# Substitutions in a minibinder against a LisH domain-containing protein

The target was a LisH domain-containing protein from a marine sediment metagenome, or possibly one domain of it.

Target sequence: MPHIKDIDRDLYDTTLKNPAPNPGVLNYQLTLVIIEYLRVHGLKYKTCNDIVGALTNCLHEFQRQVQDPYEDEKIAENGNVYAAMVTPPVV

Starting binder sequence: SREWRQQMADFFVDLYDRALRISGGNLSPDIRAKFEKARDDINDPNVSDRAALLSLISVIQALGADPKFAGIFDQ

Predicted starting complex, target first:
């Protein structure tokens, strides 16, 4: 079941107390989530598969929600796609 | 704890055996190095359980990202 009920979202949203200020801390926070999942559910193939699946789905959702709209905007410009390429956002 | 360290060791041995079977004994240098580090950390009593688990997680992540090892976790 990929959907989380609204009441469950309220319970689990509170895990993000300190937003990561940089990629290193972001990686650390993600690693802590993985460690705790293994600690609670056990070190076994099922839990490893759960983790790999969650990471894959999270990446795929990011790519679909951010990259696809961005690429659609580039295609709509009618210009040279290479000439329209921009420096990645700083912020 | 000794029980947690033993679970890591048992899981490592089984995972390494699977990876060798899937790859025909042909692990990339990067994956081989990660397996070796995890083995060394799991077996070193001076390495904390957390640090050993991090080394093992590095293996799990590398295998999960590698198409050669699709299905290594029973999918």
């Amino acid at each position: 079941m990929p959907h989380i009920k609204d009441i469950d979202r309220d319970l689990y949203d509170t895990t993000l107390k300190n937003p990561a200020p940089n990629p290193g801390v972001l990686n650390y926070q993600l690693t802590l989530v993985i460690i705790e999942y293994l600690r609670v559910h056990g070190l076994k193939y099922k839990t490893c598969n759960d983790i790999v699946g969650a990471l894959t789905n999270c990446l795929h959702e990011f790519q679909r929600q951010v990259q696809d709209p961005y690429e659609d905007e580039k295609i709509a410009e009618n210009g040279n796609v290479y000439a329209a390429m921009v420096t990645p956002p700083v912020v | 704890s000794r029980e947690w360290r033993q679970q890591m060791a048992d899981f490592f041995v089984d995972l390494y055996d699977r990876a060798l079977r899937i790859s025909g004994g042909n692990l990339s240098p990067d994956i081989r190095a990660k397996f070796e580090k995890a083995r060394d950390d799991i077996n070193d009593p001076n390495v904390s359980d957390r640090a050993a688990l991090l080394s093992l997680i590095s293996v799990i992540q590398a295998l999960g990202a590698d198409p050669k090892f699709a299905g290594i976790f029973d999918q």

All structures and binding effects described here were predicted by computation rather than measured.

## 1. Mutant E3K

E3K, in binder helix 1, left predicted affinity about the same. Neither side chain made steady contact with the target, which may explain why reversing the charge mattered so little. The starting design remained the running best.

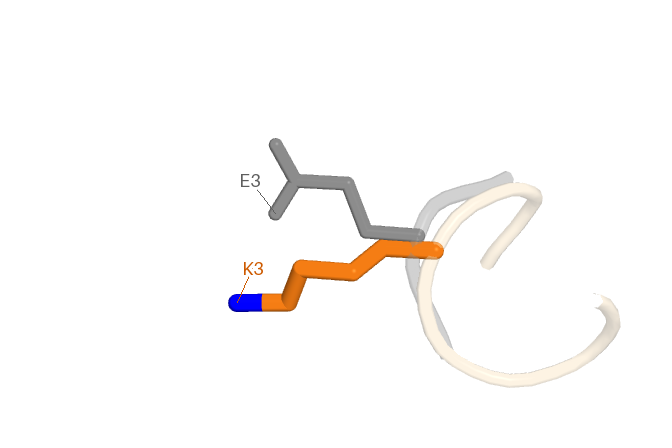
E3K, with the old side chain gray and the new one orange; target residues, otherwise blue, are too distant to be drawn. In every panel, a dashed line is a polar contact in that particular model; the text follows the consensus of the predictions, so the two can differ.

## 2. Mutant F11R, D14I, Q75I

Combining F11R and D14I in helix 1 with Q75I at the C-terminus gave a far poorer predicted binder. Binder F11 had packed against target L43, K44, Y45 and C48, while binder D14 hydrogen-bonded to Y45. Position 75 had no steady partner. Losing the aromatic ring and the hydrogen-bonding carboxylate plausibly did the damage, but the mutant could not be placed reliably, so its contacts were unknown.

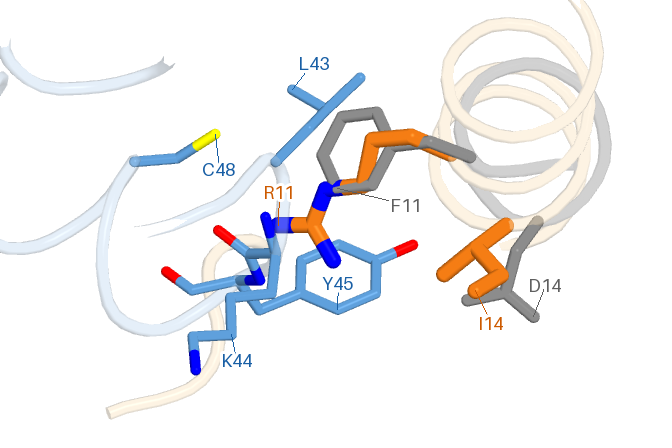
F11R and D14I, laid onto the earlier design's pose, with target L43, K44, Y45 and C48.

## 3. Mutant D74H

With D74H in the binder's terminal loop, the modelled interface was no better or worse. The aspartate had no steady contact, and the histidine only grazed target N49. Binder L15 also gained packing against target Y45, to no evident benefit.

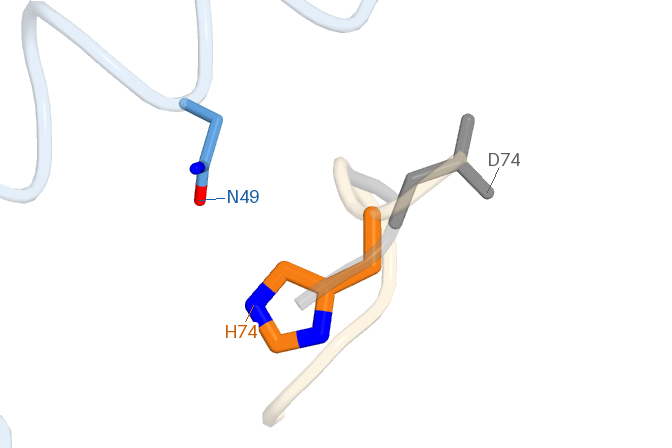
D74H beside target N49, with the old binder laid onto the new pose.

## 4. Mutant Q61W

The helix 3 substitution Q61W was predicted to have little effect on binding. Glutamine had brushed target I34, whereas tryptophan lay against target V52 and L55. The additional nonpolar contact did not translate into an advantage.

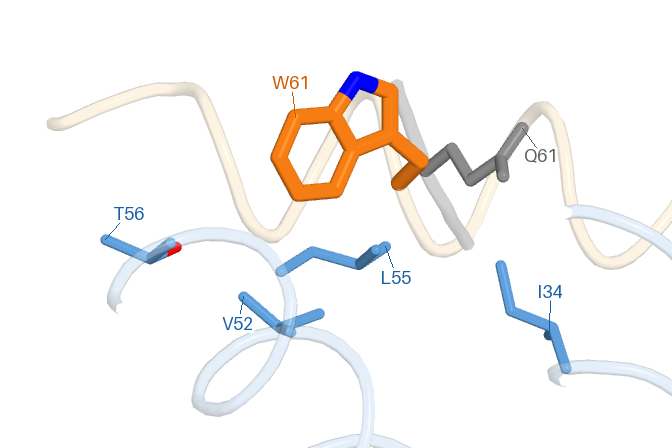
Q61W with target I34, V52, L55 and T56.

## 5. Mutant Q61L

Predicted affinity increased with Q61L. Leucine packed against target I34, which the polar glutamine had scarcely reached. Since tryptophan had brought no gain, the likely reason was the fit of a medium-sized aliphatic side chain against I34, more than hydrophobicity alone. This mutant became the running best.

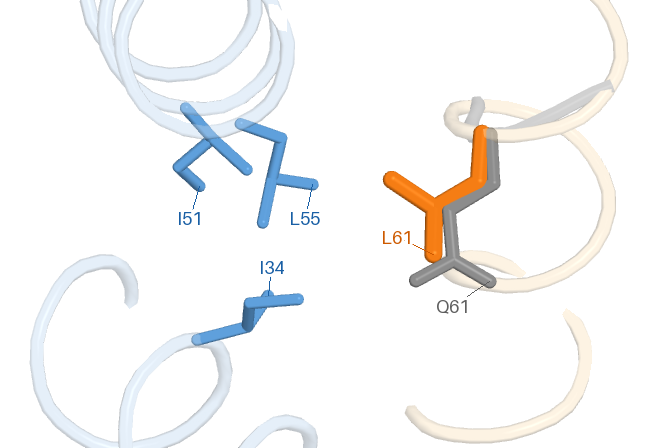
Q61L with target I34, I51 and L55.

## 6. Mutant L15Y, R50A, L56Y

L15Y in helix 1, with R50A and L56Y in helix 3, made the design far less likely to bind, by the model. Binder L15 had formed a backbone hydrogen bond with target Y45, binder R50 had skimmed target Y28, L32 and I35, and binder L56 had rested on target L43. The larger tyrosines may have crowded the interface, but no dependable complex emerged and no single substitution could be blamed.

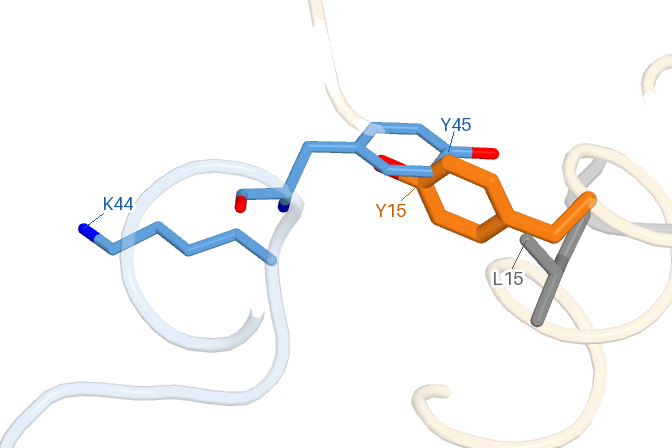
L15Y, laid onto the earlier design's pose, with target K44 and Y45.

## 7. Mutant R50D, L53A, P67D

The modelled interface deteriorated when R50D and L53A in helix 3 were joined by the loop substitution P67D. Binder D50 replaced arginine's light contacts with a salt bridge to target R39, binder A53 still met target I35, and position 67 remained without a steady partner.

Elsewhere, binder W4 gained target L38 and R39, binder L54 moved from target I35 to T31, and binder L56 lost target L43. The lost packing may have outweighed the new contacts, salt bridge included.

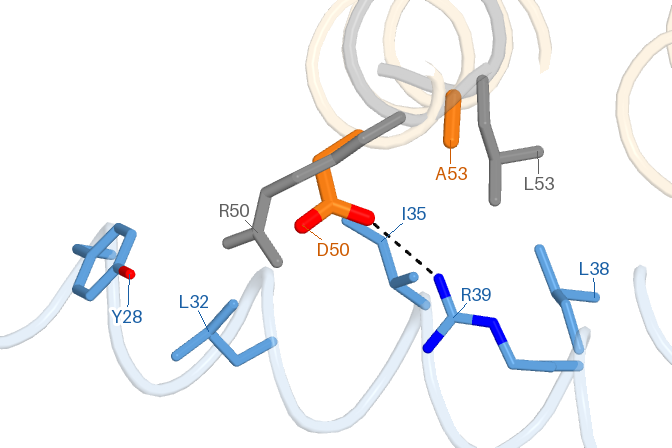
R50D and L53A with target Y28, L32, I35, L38 and R39.

## 8. Mutant R50T

R50T gave about as good a predicted binder as the running best. Threonine hydrogen-bonded to target R39 in place of arginine's glancing contacts with target Y28, L32 and I35. The exchange appeared even and was not kept.

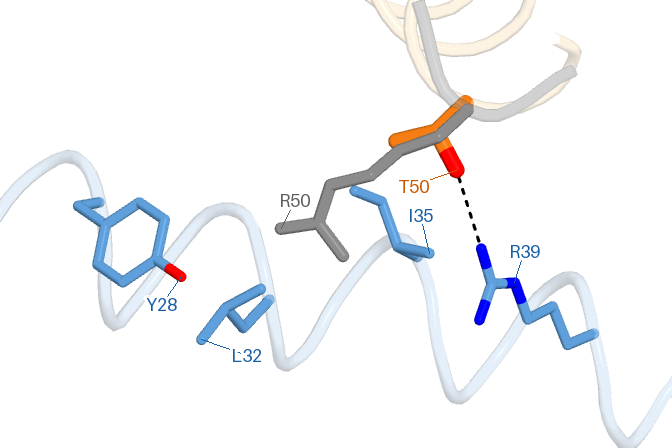
R50T with target Y28, L32, I35 and R39.

## 9. Mutant L53A, L54A, I57V

Together, the helix 3 substitutions L53A, L54A and I57V were predicted to improve binding. Binder A53 preserved the packing against target I35, while position 54 went from packing there to lightly touching target T31 and I35. Binder V57 retained target I34 but gave up isoleucine's contacts with I35 and L38.

The binder shifted, bringing its W4 against target L38 and R39 and its R50 against target L32. Smaller side chains may have let it settle more favorably on the target helix, although their individual contributions were not separated. This mutant, which also carried Q61L, became the running best.

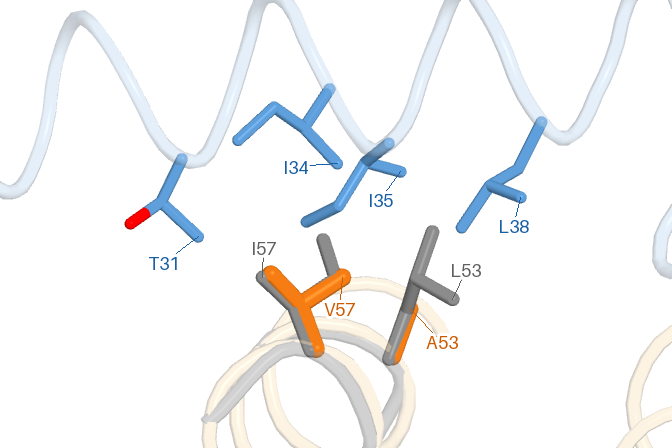
I57V and L53A beside target T31, I34, I35 and L38, with the old binder laid onto the new pose.

## 10. Mutant L27M, A33R, E36K

Predicted affinity held level with L27M in a binder loop and A33R and E36K in helix 2. The pose changed, but none of these positions steadily engaged the target before or after.

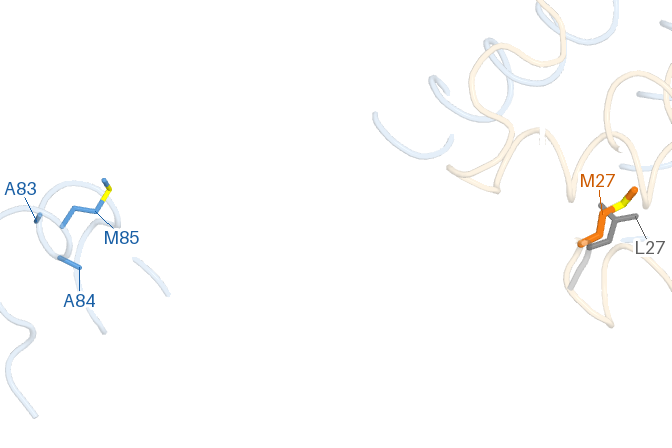
L27M with target A83, A84 and M85.

## 11. Mutant A70P

By the model, the loop mutant A70P was about as likely to bind as the running best. Proline restricts the backbone, and the binder did move, but neither residue had a lasting contact with the target.

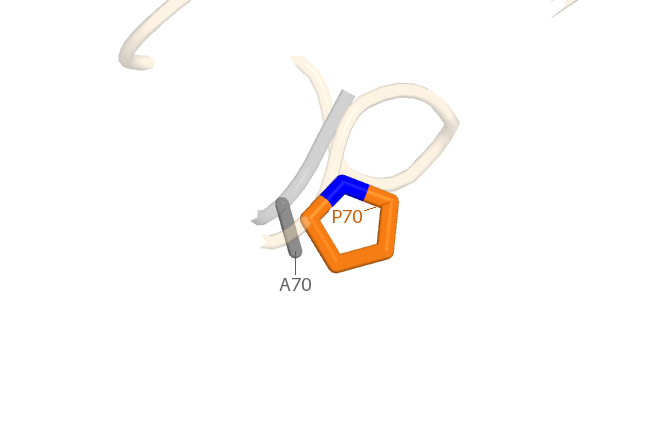
A70P, with no target residue near enough to be drawn.

## 12. Mutant F11R, L27G, R50L

F11R in helix 1, L27G in a loop and R50L in helix 3 were together predicted to impair binding severely. Binder R11 still lay against target L43, K44 and Y45, and added hydrogen bonds to Y45 and the L43 backbone, but lost phenylalanine's contact with target C48. Binder L50 kept target L32 and gained I35 while losing the hydrogen bond to Y28. Position 27 remained unengaged.

In the altered pose, binder R18 hydrogen-bonded to target Y45 and binder F73 lost target V52. Both mutants containing F11R fared very badly, suggesting that polar contacts could not replace the aromatic ring, though F11R was never tested alone.

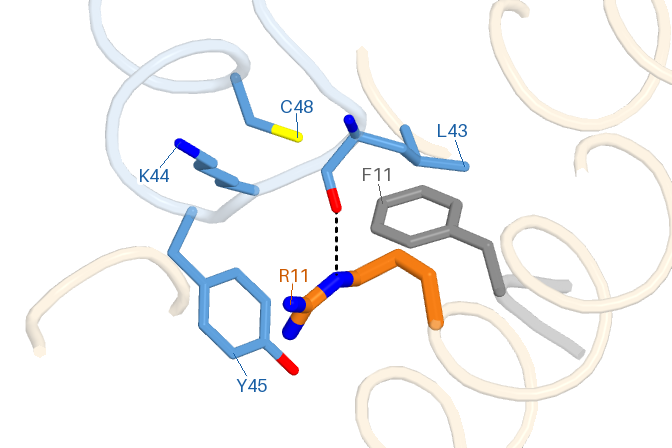
F11R with target L43, K44, Y45 and C48.

## 13. Mutant D14H

D14H in helix 1 made no appreciable difference to predicted affinity. Aspartate's packing and hydrogen bond with target Y45 gave way to a backbone hydrogen bond, and binder L15 lost its own backbone bond to Y45 as the pose adjusted. The carboxylate thus seemed dispensable, at least with histidine in its place.

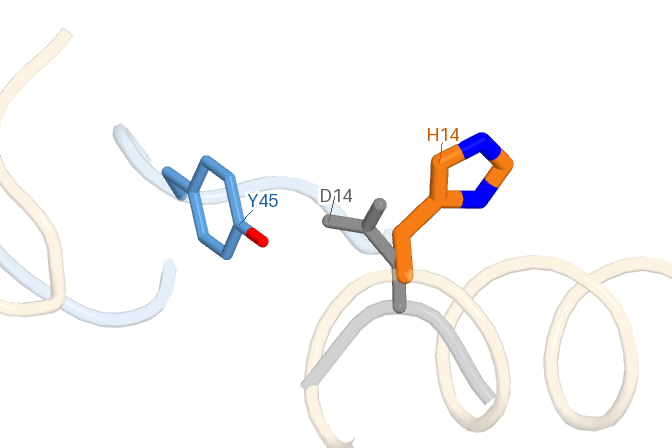
D14H with target Y45.

## 14. Mutant R50T

Made on the newer running best, R50T again was predicted neither to improve nor to impair binding. Arginine had hydrogen-bonded to target Y28 and packed against L32, whereas threonine, in a shifted pose, only grazed target L32 and I35. The arginine's contacts apparently contributed little.

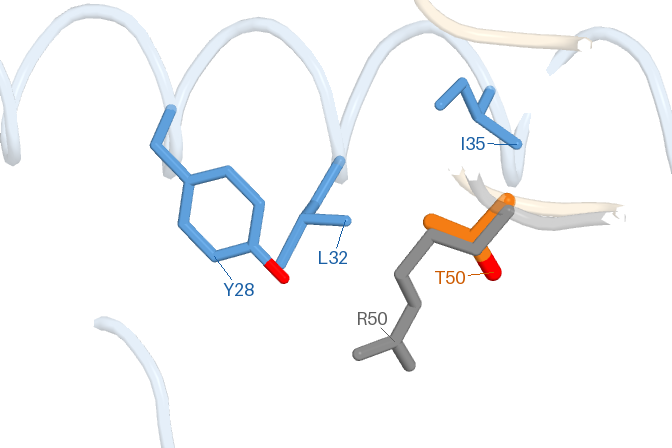
R50T with target Y28, L32 and I35.

## 15. Mutant R18Y, D30F, F73M

A poorer predicted binder resulted from R18Y in helix 1, D30F in helix 2 and F73M in the terminal loop. Binder Y18 packed against target Y45 as arginine had, and position 30 had no steady contact either way. Binder F73 had covered target Y45, C48, N49 and V52, but methionine offered only a backbone hydrogen bond to N49.

The binder also moved, and its D14 and L15 lost their hold on target Y45. Removal of the ring at position 73 was a plausible cause, but was not isolated.

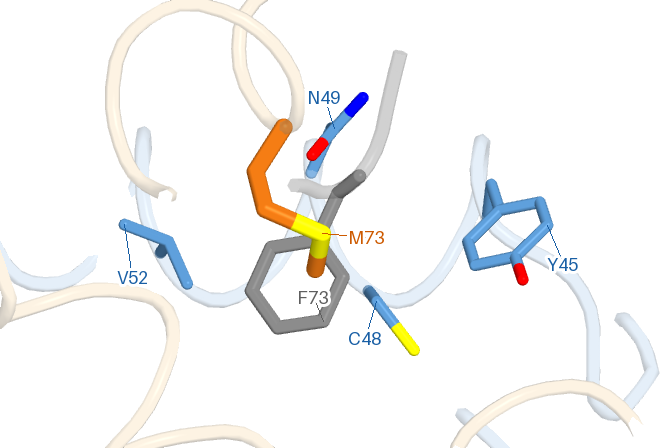
F73M with target Y45, C48, N49 and V52.

## 16. Mutant I31F

I31F in helix 2 left the modelled interface about as good as before. Despite a change of pose, the larger phenylalanine, like isoleucine, found no steady partner on the target.

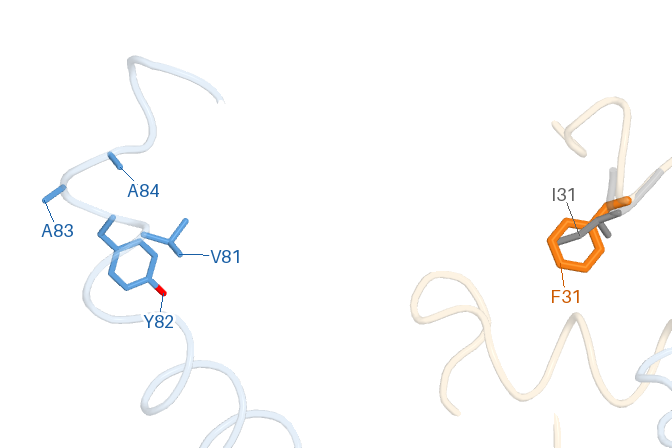
I31F with target V81, Y82, A83 and A84.

## 17. Mutant Q6W

Predicted affinity was essentially unchanged by Q6W. Position 6 shared helix 1 with several interface residues, yet neither side chain made persistent contact with the target, even though the binder shifted.

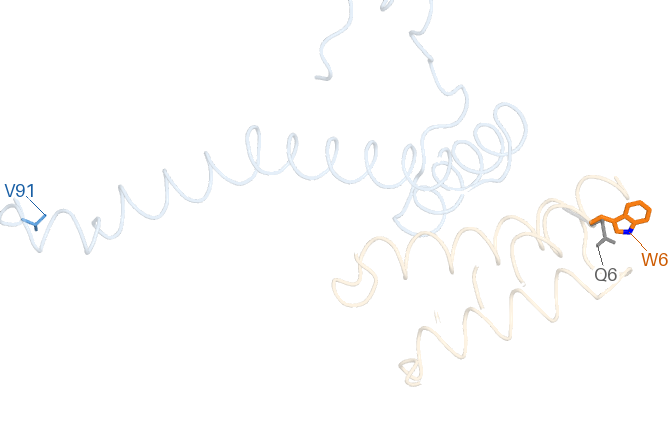
Q6W with target V91.

## The final design

The overall best was mutant 9, carrying L53A, L54A, I57V and Q61L. It was a far better predicted binder than the starting design, and its interface was modelled with confidence.

Final binder sequence: SREWRQQMADFFVDLYDRALRISGGNLSPDIRAKFEKARDDINDPNVSDRAAAASLVSVILALGADPKFAGIFDQ

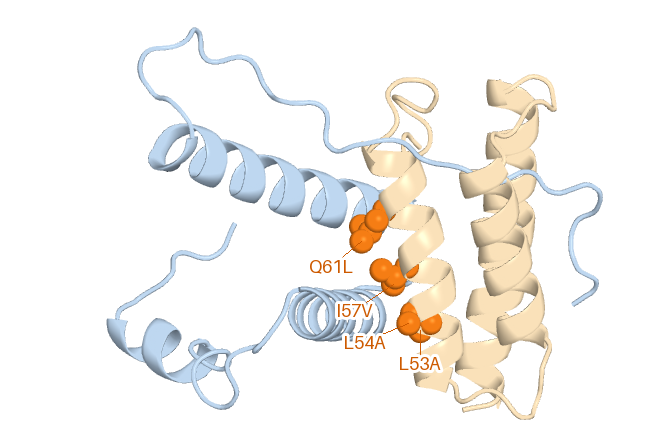
The final complex, with the target pale blue, the binder pale orange and the side chains that differ from the start as orange spheres.

## What this target wants from a binder

The predictions favored aromatic and aliphatic packing around target L43, Y45 and C48. Binder F11 and F73 both met Y45 and C48, and binder I60 added to the cover on C48. Binder W4, M8 and L56 gathered around target L43, while binder D14, L15 and R18 held target Y45 through hydrogen bonds or packing.

Facing target I34 and I35, the model preferred the compact binder combination A53, A54 and V57, along with L61, which ultimately reached both I34 and L55 of the target. Binder position 50 accepted arginine or threonine, and position 14 aspartate or histidine.

The changes to avoid, by these predictions, were arginine at binder position 11, methionine at 73 and tyrosines at 15 and 56, although each was seen only in combination. New hydrogen bonds or a salt bridge did not rescue mutants that lost nonpolar packing, and substitutions confined to positions outside the interface brought no predicted gain.